# Reading a Helical Binder Against a Rap1a/Tai Family Immunity Protein

The only tryptophan in this target sits in a loop, beside an aspartate and a glycine. It offers a broad aromatic surface, something a binder can rest small or greasy side chains against. The target is a Rap1a/Tai family immunity protein from Alphaproteobacteria.

Target sequence: MKKLALMLALAGGPAAAQMITANELYDICAQTTDVEVAECYAYATGAHEAFSDAGRLGGLDKYCPPREASNAEIPRLFGQYLRQNQNTADWGASTVIYLALLDAYPCQ

Starting binder sequence: MVREELEELVERFEELREKLKDRKSPKVQMYIAVGDFPPASESNASEETLRKIKELVRFLVKELEKEEA

The two are predicted to dock like this:
Amino acid sequence: MKKLALMLALAGGPAAAQMITANELYDICAQTTDVEVAECYAYATGAHEAFSDAGRLGGLDKYCPPREASNAEIPRLFGQYLRQNQNTADWGASTVIYLALLDAYPCQ
Amino acid sequence: MVREELEELVERFEELREKLKDRKSPKVQMYIAVGDFPPASESNASEETLRKIKELVRFLVKELEKEEA
Repeated sequence: MKKLALMLALAGGPAAAQMITANELYDICAQTTDVEVAECYAYATGAHEAFSDAGRLGGLDKYCPPREASNAEIPRLFGQYLRQNQNTADWGASTVIYLALLDAYPCQ
Repeated sequence: MVREELEELVERFEELREKLKDRKSPKVQMYIAVGDFPPASESNASEETLRKIKELVRFLVKELEKEEA
């Protein structure tokens, strides 16, 4: 039974354990409740950390946040990208976050 | 072709995800949860975008295969 894993996920497990679409994450990120705000931030941050580690190891194309960039901006960048690229709405949320970060933080 | 290569990688990724779904490694759980990849044949994404996704899936497959061994 997977219900125990779901309860642990709510307590701090990554929302990345759920395969959700970009549009579904966008709806979560649009809410103002403390739970949904935290879920949005945790999902976006978790995806970012995975991709940043991959880029550092050289296996994945990387993006280059400026020194002053904050992880708190990632949900905004995701939402901005999705609004400008609605054809990605049915794609996995983490995939669209990756594309959004590549677009927002190009490396020189 | 990028679409054909991506579909092959996604099939392998989905196989690994199913095989490793109960693995108690936080790293593995994070990687299998990162990808949700619609079929490339049904996507209107540009070839450049598909290439970026292909590299992401290739990375995930490579990392998960290390955990399989």

The tryptophan is target Trp91. Around it lie one helix carrying Ala47, Ala50, Phe51, Asp53 and Ala54, a loop from Gly58 to Asp61, and a second helix running from Ser94 to Leu102. The site is therefore mostly greasy, with acidic spots at Asp53 and Asp61.

Every structure and binding effect below is a computer prediction; none of these proteins has been made or measured. Each variant is compared with the parent sequence, meaning the best design so far. For the starting binder, the modelling settles on no single placement, so its contacts cannot be read.

## Helix 4 of the binder

The first variant carries Ile53 to Tyr, in binder helix 4. With the parent sequence unplaced, the old contacts of Ile53 are unknown. Predicted affinity for Ile53 to Tyr: no departure from the parent sequence, which stays as it is. Tyr53 has no reliable placement either, so the structure offers no explanation.

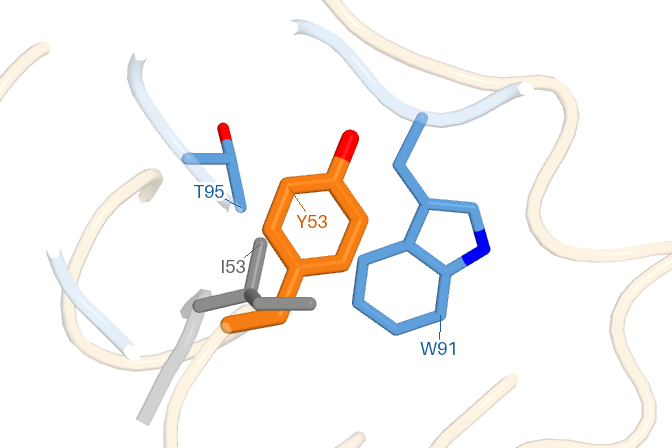
Close-up of Ile53 to Tyr near target Trp91 and Thr95, with the old side chain gray, the new one orange and the target's residues blue. Each close-up shows one of several predicted models, with close polar atoms joined by dashes; the text follows the consensus of the predictions, so the two can differ.

Next comes Leu56 to Trp, one helical turn further along, again with no readable contacts beforehand. Upon this change, the complex with the target is predicted to form less readily, and the parent sequence is kept. The pose remains unsettled; the much larger tryptophan may simply be hard to accommodate.

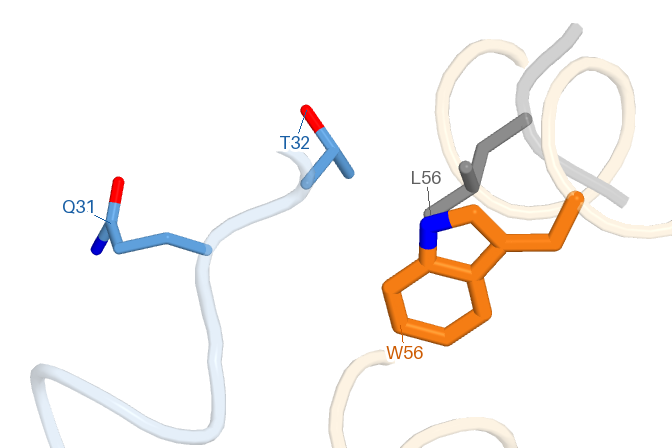
Close-up of Leu56 to Trp near target Gln31 and Thr32, with the old binder laid onto the new pose.

The same leucine is then replaced by a smaller, polar ring: Leu56 to His. The variant is predicted to bind less strongly than the parent sequence, which again stands. There is still no dependable pose, but histidine's polarity may be a poor exchange for a greasy side chain.

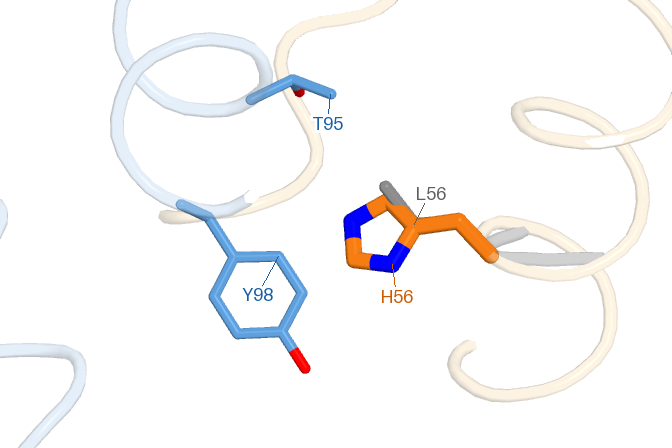
Close-up of Leu56 to His near target Thr95 and Tyr98, with the old binder laid onto the new pose.

## Helix 2 and helix 1

Val34 to Leu moves attention to helix 2, where the contacts of Val34 are also unreadable. Following the change, the binder–target complex shows improved predicted binding, and Leu34 is carried forward. A clear pose now appears: Leu34 lies against target Ala50 and Phe51, while its backbone hydrogen-bonds to Ser94. Leucine's longer side chain probably covers this greasy patch better than valine; the hydrogen bond does not belong to the side chain.

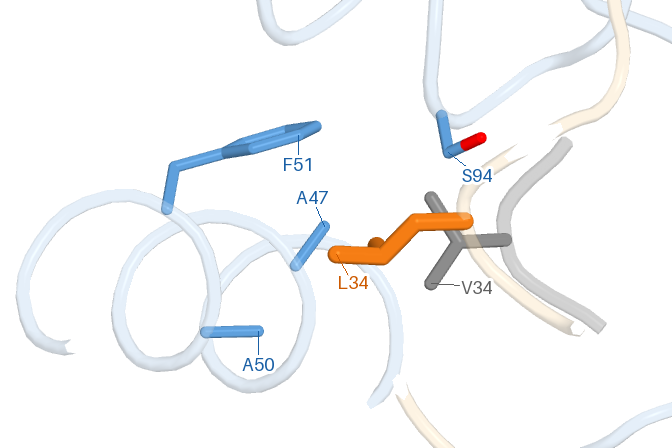
Close-up of Val34 to Leu near target Ala47, Ala50, Phe51 and Ser94.

In helix 1, Glu11 has no lasting contact with the target. The change is Glu11 to Trp. Predicted affinity: no departure from the parent sequence, which is retained. Trp11 makes no lasting contact either, consistent with a position outside the working interface.

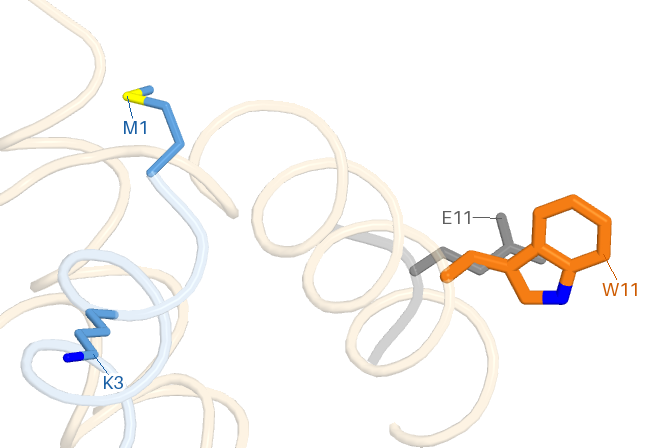
Close-up of Glu11 to Trp near target Met1 and Lys3.

## Helix 4, from Tyr98 to Asp61

With a pose in hand, Leu56 can be read: it nestles against target Phe51, Leu60 and Tyr98. The change is Leu56 to Tyr. Upon it, the complex is predicted to form less readily, and Leu56 stays. The clear pose is lost. Tyrosine is bulkier than leucine and adds a hydroxyl, which may suit this greasy pocket badly.

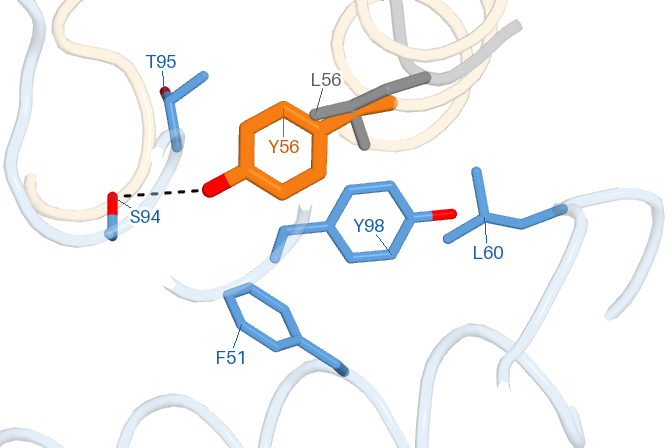
Close-up of Leu56 to Tyr near target Phe51, Leu60, Ser94, Thr95 and Tyr98.

Its neighbor Glu55 leans on target Lys62. The change is Glu55 to Pro. The variant is predicted to bind as strongly as the parent sequence, so Glu55 remains. Pro55 rests on target Asp61 instead. Elsewhere, binder Asn44 trades a side-chain hydrogen bond to Asn87 for a backbone one, while a backbone hydrogen bond from Asp36 to Thr95 and the Phe59 contact with Leu60 disappear. These shifts do not clearly explain an unchanged result.

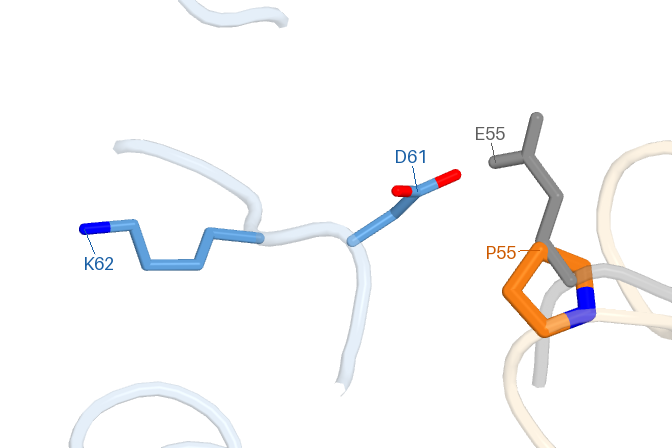
Close-up of Glu55 to Pro near target Asp61 and Lys62.

## Helices 2 and 4 in turn

Two changes arrive together in helix 2: Tyr31 to Ile and Leu34 to Val. Tyr31 has no lasting contact, whereas Leu34 covers Ala50 and Phe51 and hydrogen-bonds to Ser94 through its backbone. Following this pair, the complex shows impaired predicted binding, and both original residues stay. The clear pose vanishes. Shorter Val34 may cover the patch less well, but the effect of Ile31 cannot be separated from it.

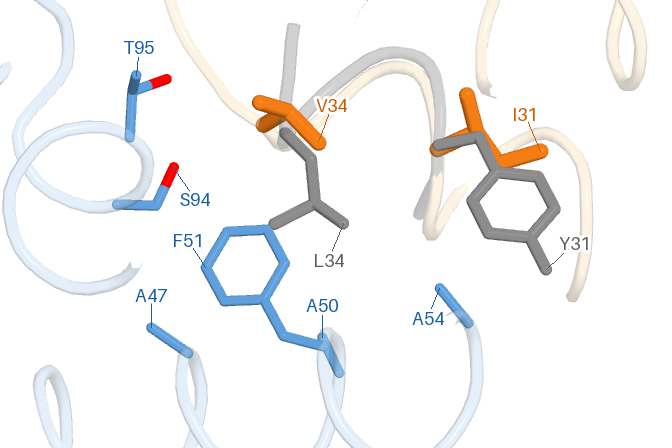
Close-up of Tyr31 to Ile and Leu34 to Val near target Ala47, Ala50, Phe51, Ala54, Ser94 and Thr95.

Back at position 55, where Glu55 touches target Lys62, the change is Glu55 to Asn. Predicted affinity: an improvement over the parent sequence, so Asn55 is carried forward. Asn55 hydrogen-bonds to target Asp61, though Asn44 loses its hydrogen bond to Asn87. A neutral amide likely suits an acidic neighbor better than glutamate does. Since neutral proline brings no gain, the hydrogen bond may matter more than removing the charge.

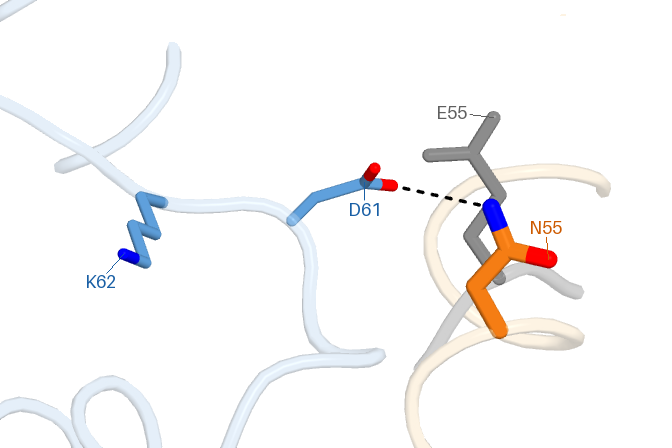
Close-up of Glu55 to Asn near target Asp61 and Lys62.

The next pair is Ile32 to Arg and Leu56 to Ile. Ile32 only grazes target Met19; Leu56 still sits against Phe51, Leu60 and Tyr98. Upon these changes, the complex is predicted to form far less readily, and the parent sequence is kept. No clear pose survives. A charged arginine and a differently branched greasy side chain could each disturb the fit, and the pair does not show which does.

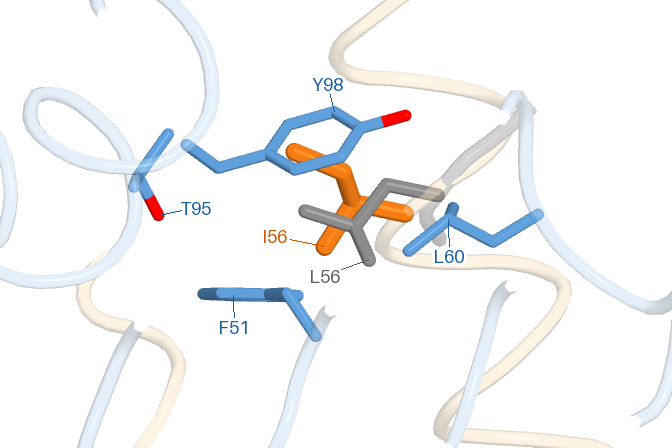
Close-up of Leu56 to Ile near target Phe51, Leu60, Thr95 and Tyr98.

Another pair follows: Met30 to Lys in helix 2, where Met30 touches target Ala50, and binder Lys62 to Arg in helix 4, where Lys62 has no lasting contact. The variant is predicted to bind more strongly than the parent sequence, and both changes are carried forward. Lys30 keeps Ala50 and adds a salt bridge with Asp53; the Arg62 side chain hydrogen-bonds to the backbone of Gly58. Asn44 also meets Asn87, and Glu63 meets Leu57. Opposite charges at Lys30 and Asp53 offer a plausible reason, but the two changes are not tested apart.

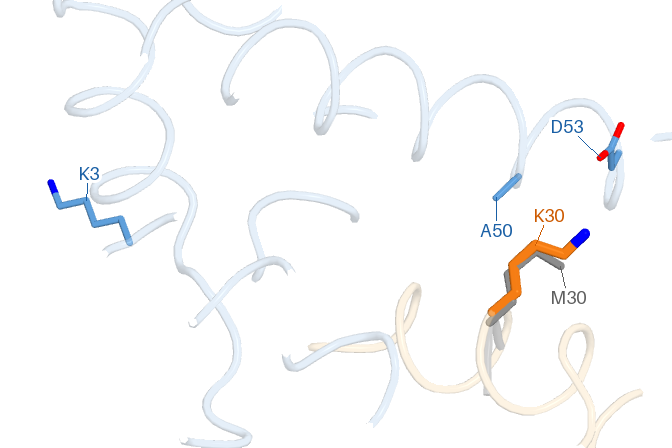
Close-up of Met30 to Lys near target Lys3, Ala50 and Asp53.

## Helix 4 beside the Gly58–Leu60 loop

Phe59 touches target Ala54, Leu57 and Leu60, and Glu63 touches Leu57. The changes are Phe59 to Met and Glu63 to Trp. Following them, the complex shows impaired predicted binding, so neither is kept. Met59 loses Leu60, while Trp63 still meets Leu57. Tyr31 gains Ala54 and Lys52 gains Asp61, but Asp36 loses Gly92, Lys52 loses Leu99 and Leu56 loses Leu60. The lost greasy contacts may outweigh the gains, though neither change can be singled out.

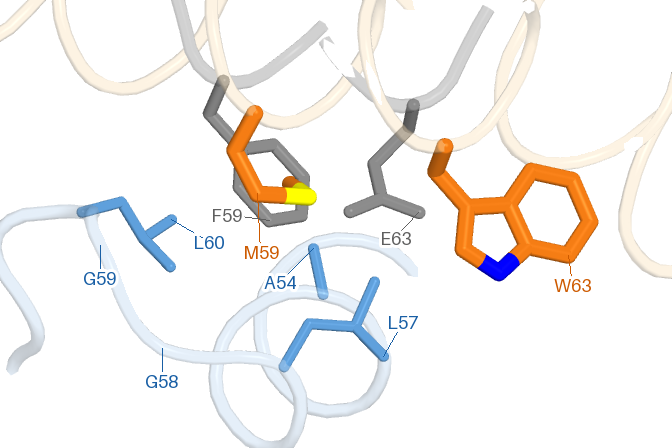
Close-up of Phe59 to Met and Glu63 to Trp near target Ala54, Leu57, Gly58, Gly59 and Leu60.

Phe59 to Tyr alters the same position alone. Predicted affinity: a large decline from the parent sequence, and Phe59 stays. Yet Tyr59 keeps all three contacts and adds a side-chain hydrogen bond to the backbone of Ala54. Elsewhere, Asp36 leaves Gly92, Arg62 loses its hydrogen bond to Gly58 and Glu63 leaves Leu57. Those losses may contribute, but the contacts do not account for so large a drop.

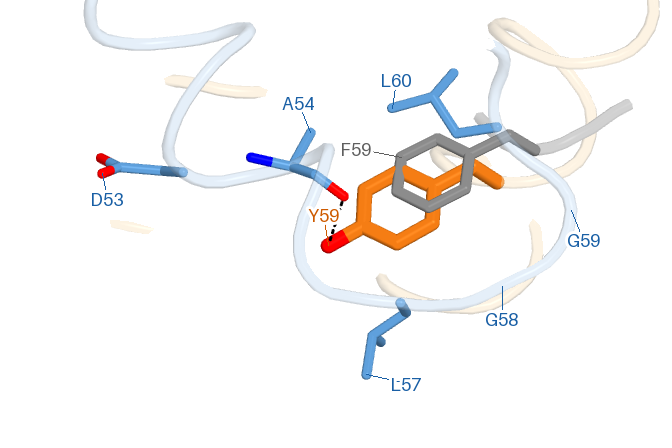
Close-up of Phe59 to Tyr near target Asp53, Ala54, Leu57, Gly58, Gly59 and Leu60.

## Helix 3 at Trp91

Pro38, in helix 3, rests against target Trp91. The change is Pro38 to Lys. Upon it, the complex is predicted to form more readily, and Lys38 is carried forward. Lys38 itself has no lasting contact, but Pro39 and Ala40 now cover Trp91, and Leu34 reaches Ala47. In exchange, Asp36 leaves Gly92, Asn44 leaves Asn87 and Ile53 leaves Trp91. The likely benefit is indirect, with the neighbors taking over the tryptophan.

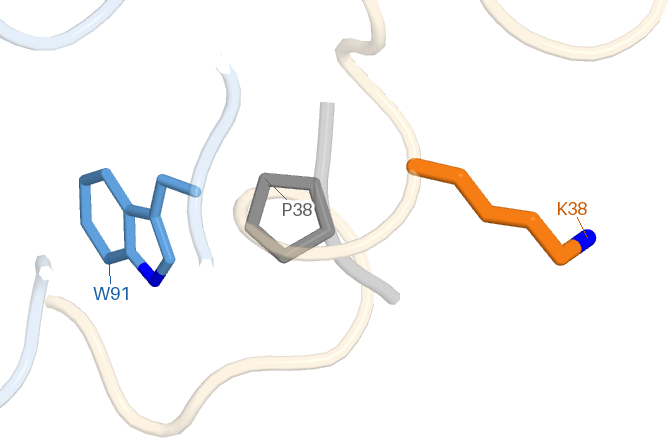
Close-up of Pro38 to Lys near target Trp91.

## Helix 4 at the loop again

Position 59 returns with Phe59 to Glu, replacing the ring that touches Ala54, Leu57 and Leu60. The variant is predicted to bind more strongly than the parent sequence, and Glu59 is carried forward. Glu59 lies along Gly59 and Leu60, Tyr31 gains Asp53 and Ala54, and the Arg58 side chain hydrogen-bonds to the backbone of Gly59. A charged side chain may suit this edge if it stays partly in water; tyrosine's result shows that adding a polar group is not enough by itself.

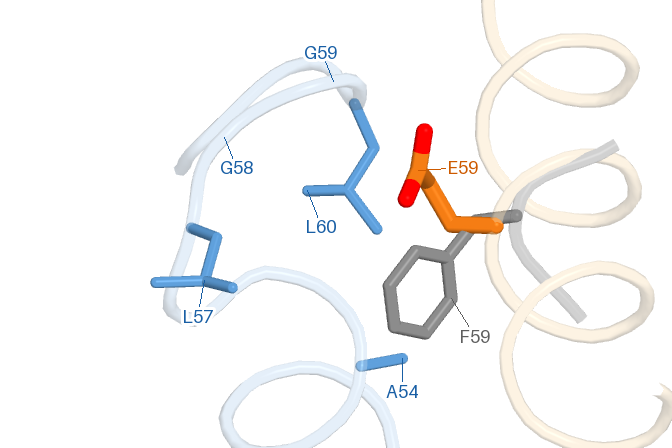
Close-up of Phe59 to Glu near target Ala54, Leu57, Gly58, Gly59 and Leu60.

## Helix 2 near Ala17

Ile32 now makes only a glancing contact with target Ala17. The change is Ile32 to Asn. Following it, the complex shows impaired predicted binding, and Ile32 stays. Asn32 has no lasting contact, and Tyr31 loses Asp53 and Ala54, though Phe37 gains Thr95. A polar amide is probably a poor substitute for isoleucine here.

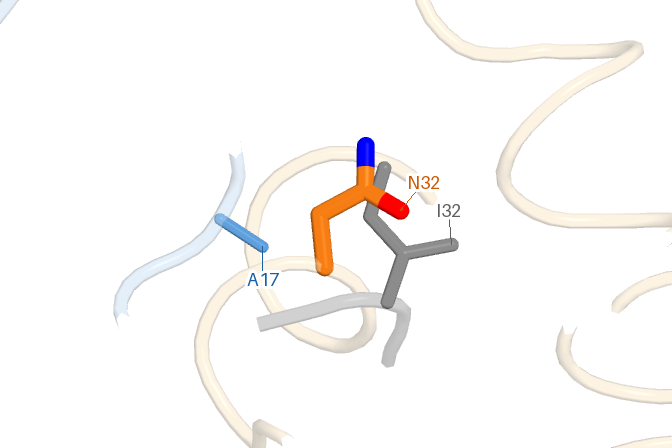
Close-up of Ile32 to Asn near target Ala17.

The last pair is Ile32 to Met and Asn55 to Tyr. Ile32 grazes Ala17; Asn55 touches Leu60 and hydrogen-bonds to Asp61. Predicted affinity: a decline from the parent sequence, which is kept. Met32 makes no lasting contact and Tyr55 only skims Asp61. Glu63 gains Ala54, but Lys52 loses Asp61, Arg58 loses its hydrogen bond to Gly59, and Glu59 leaves Gly59. Losing the Asn55 hydrogen bond is a plausible cause, although Met32 may share in it.

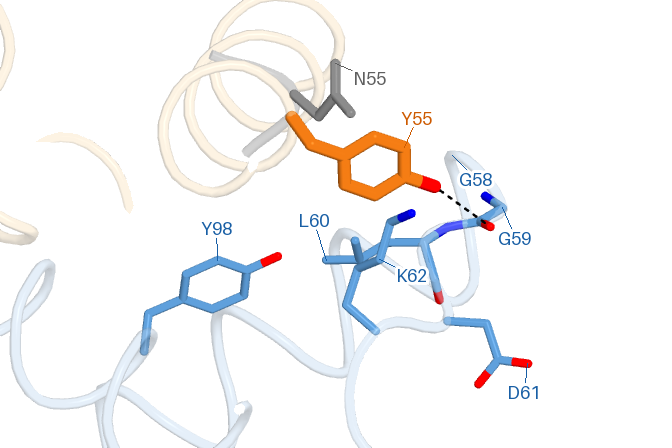
Close-up of Asn55 to Tyr near target Gly58, Gly59, Leu60, Asp61, Lys62 and Tyr98.

## The assembled interface

The best design is the variant with Phe59 to Glu, which also carries Lys30, Leu34, Lys38, Asn55 and Arg62. It is predicted to bind far better than the starting binder, with a clear modelled pose.

Final binder sequence: MVREELEELVERFEELREKLKDRKSPKVQKYIALGDFKPASESNASEETLRKIKNLVRELVRELEKEEA

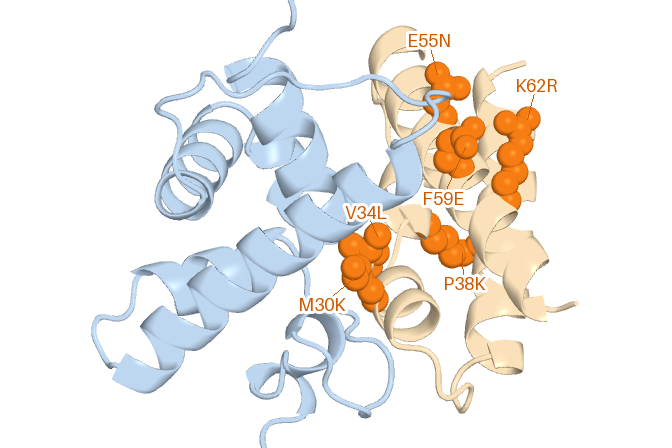
The whole final complex, with the target pale blue, the binder pale orange and the side chains that differ from the start shown as orange spheres.

## What this target wants from a binder

The predictions favor a greasy core edged with well-placed polar groups. At the core, position 34 favors leucine against Ala47, Ala50 and Phe51. Position 56 also favors leucine, against Phe51 and Tyr98: tryptophan, histidine and tyrosine each fare worse there, as does isoleucine when paired with Ile32 to Arg. Position 32 favors isoleucine despite its slight contact; asparagine alone is worse, and the arginine and methionine results come from pairs.

Trp91 favors a cluster of small or compact residues, here Pro39, Ala40, Ser43, Ala45 and Thr49. Ile53 and Lys52 extend the contact along the Leu99 helix.

The acidic spots call for basic or neutral polar partners. Lys30 pairs with Asp53, Arg51 with Asp61, and Asn55 hydrogen-bonds to Asp61. Near the Gly58–Leu60 loop, glutamate is favored at position 59 over phenylalanine and tyrosine; methionine also does poorly, but only alongside Glu63 to Trp.

What the predictions advise against is bulk or polarity at position 56, a polar amide at position 32, and judging a change by its own contacts alone. Tyr59 gains a hydrogen bond and loses ground, while Lys38 gives up its contact and the design improves.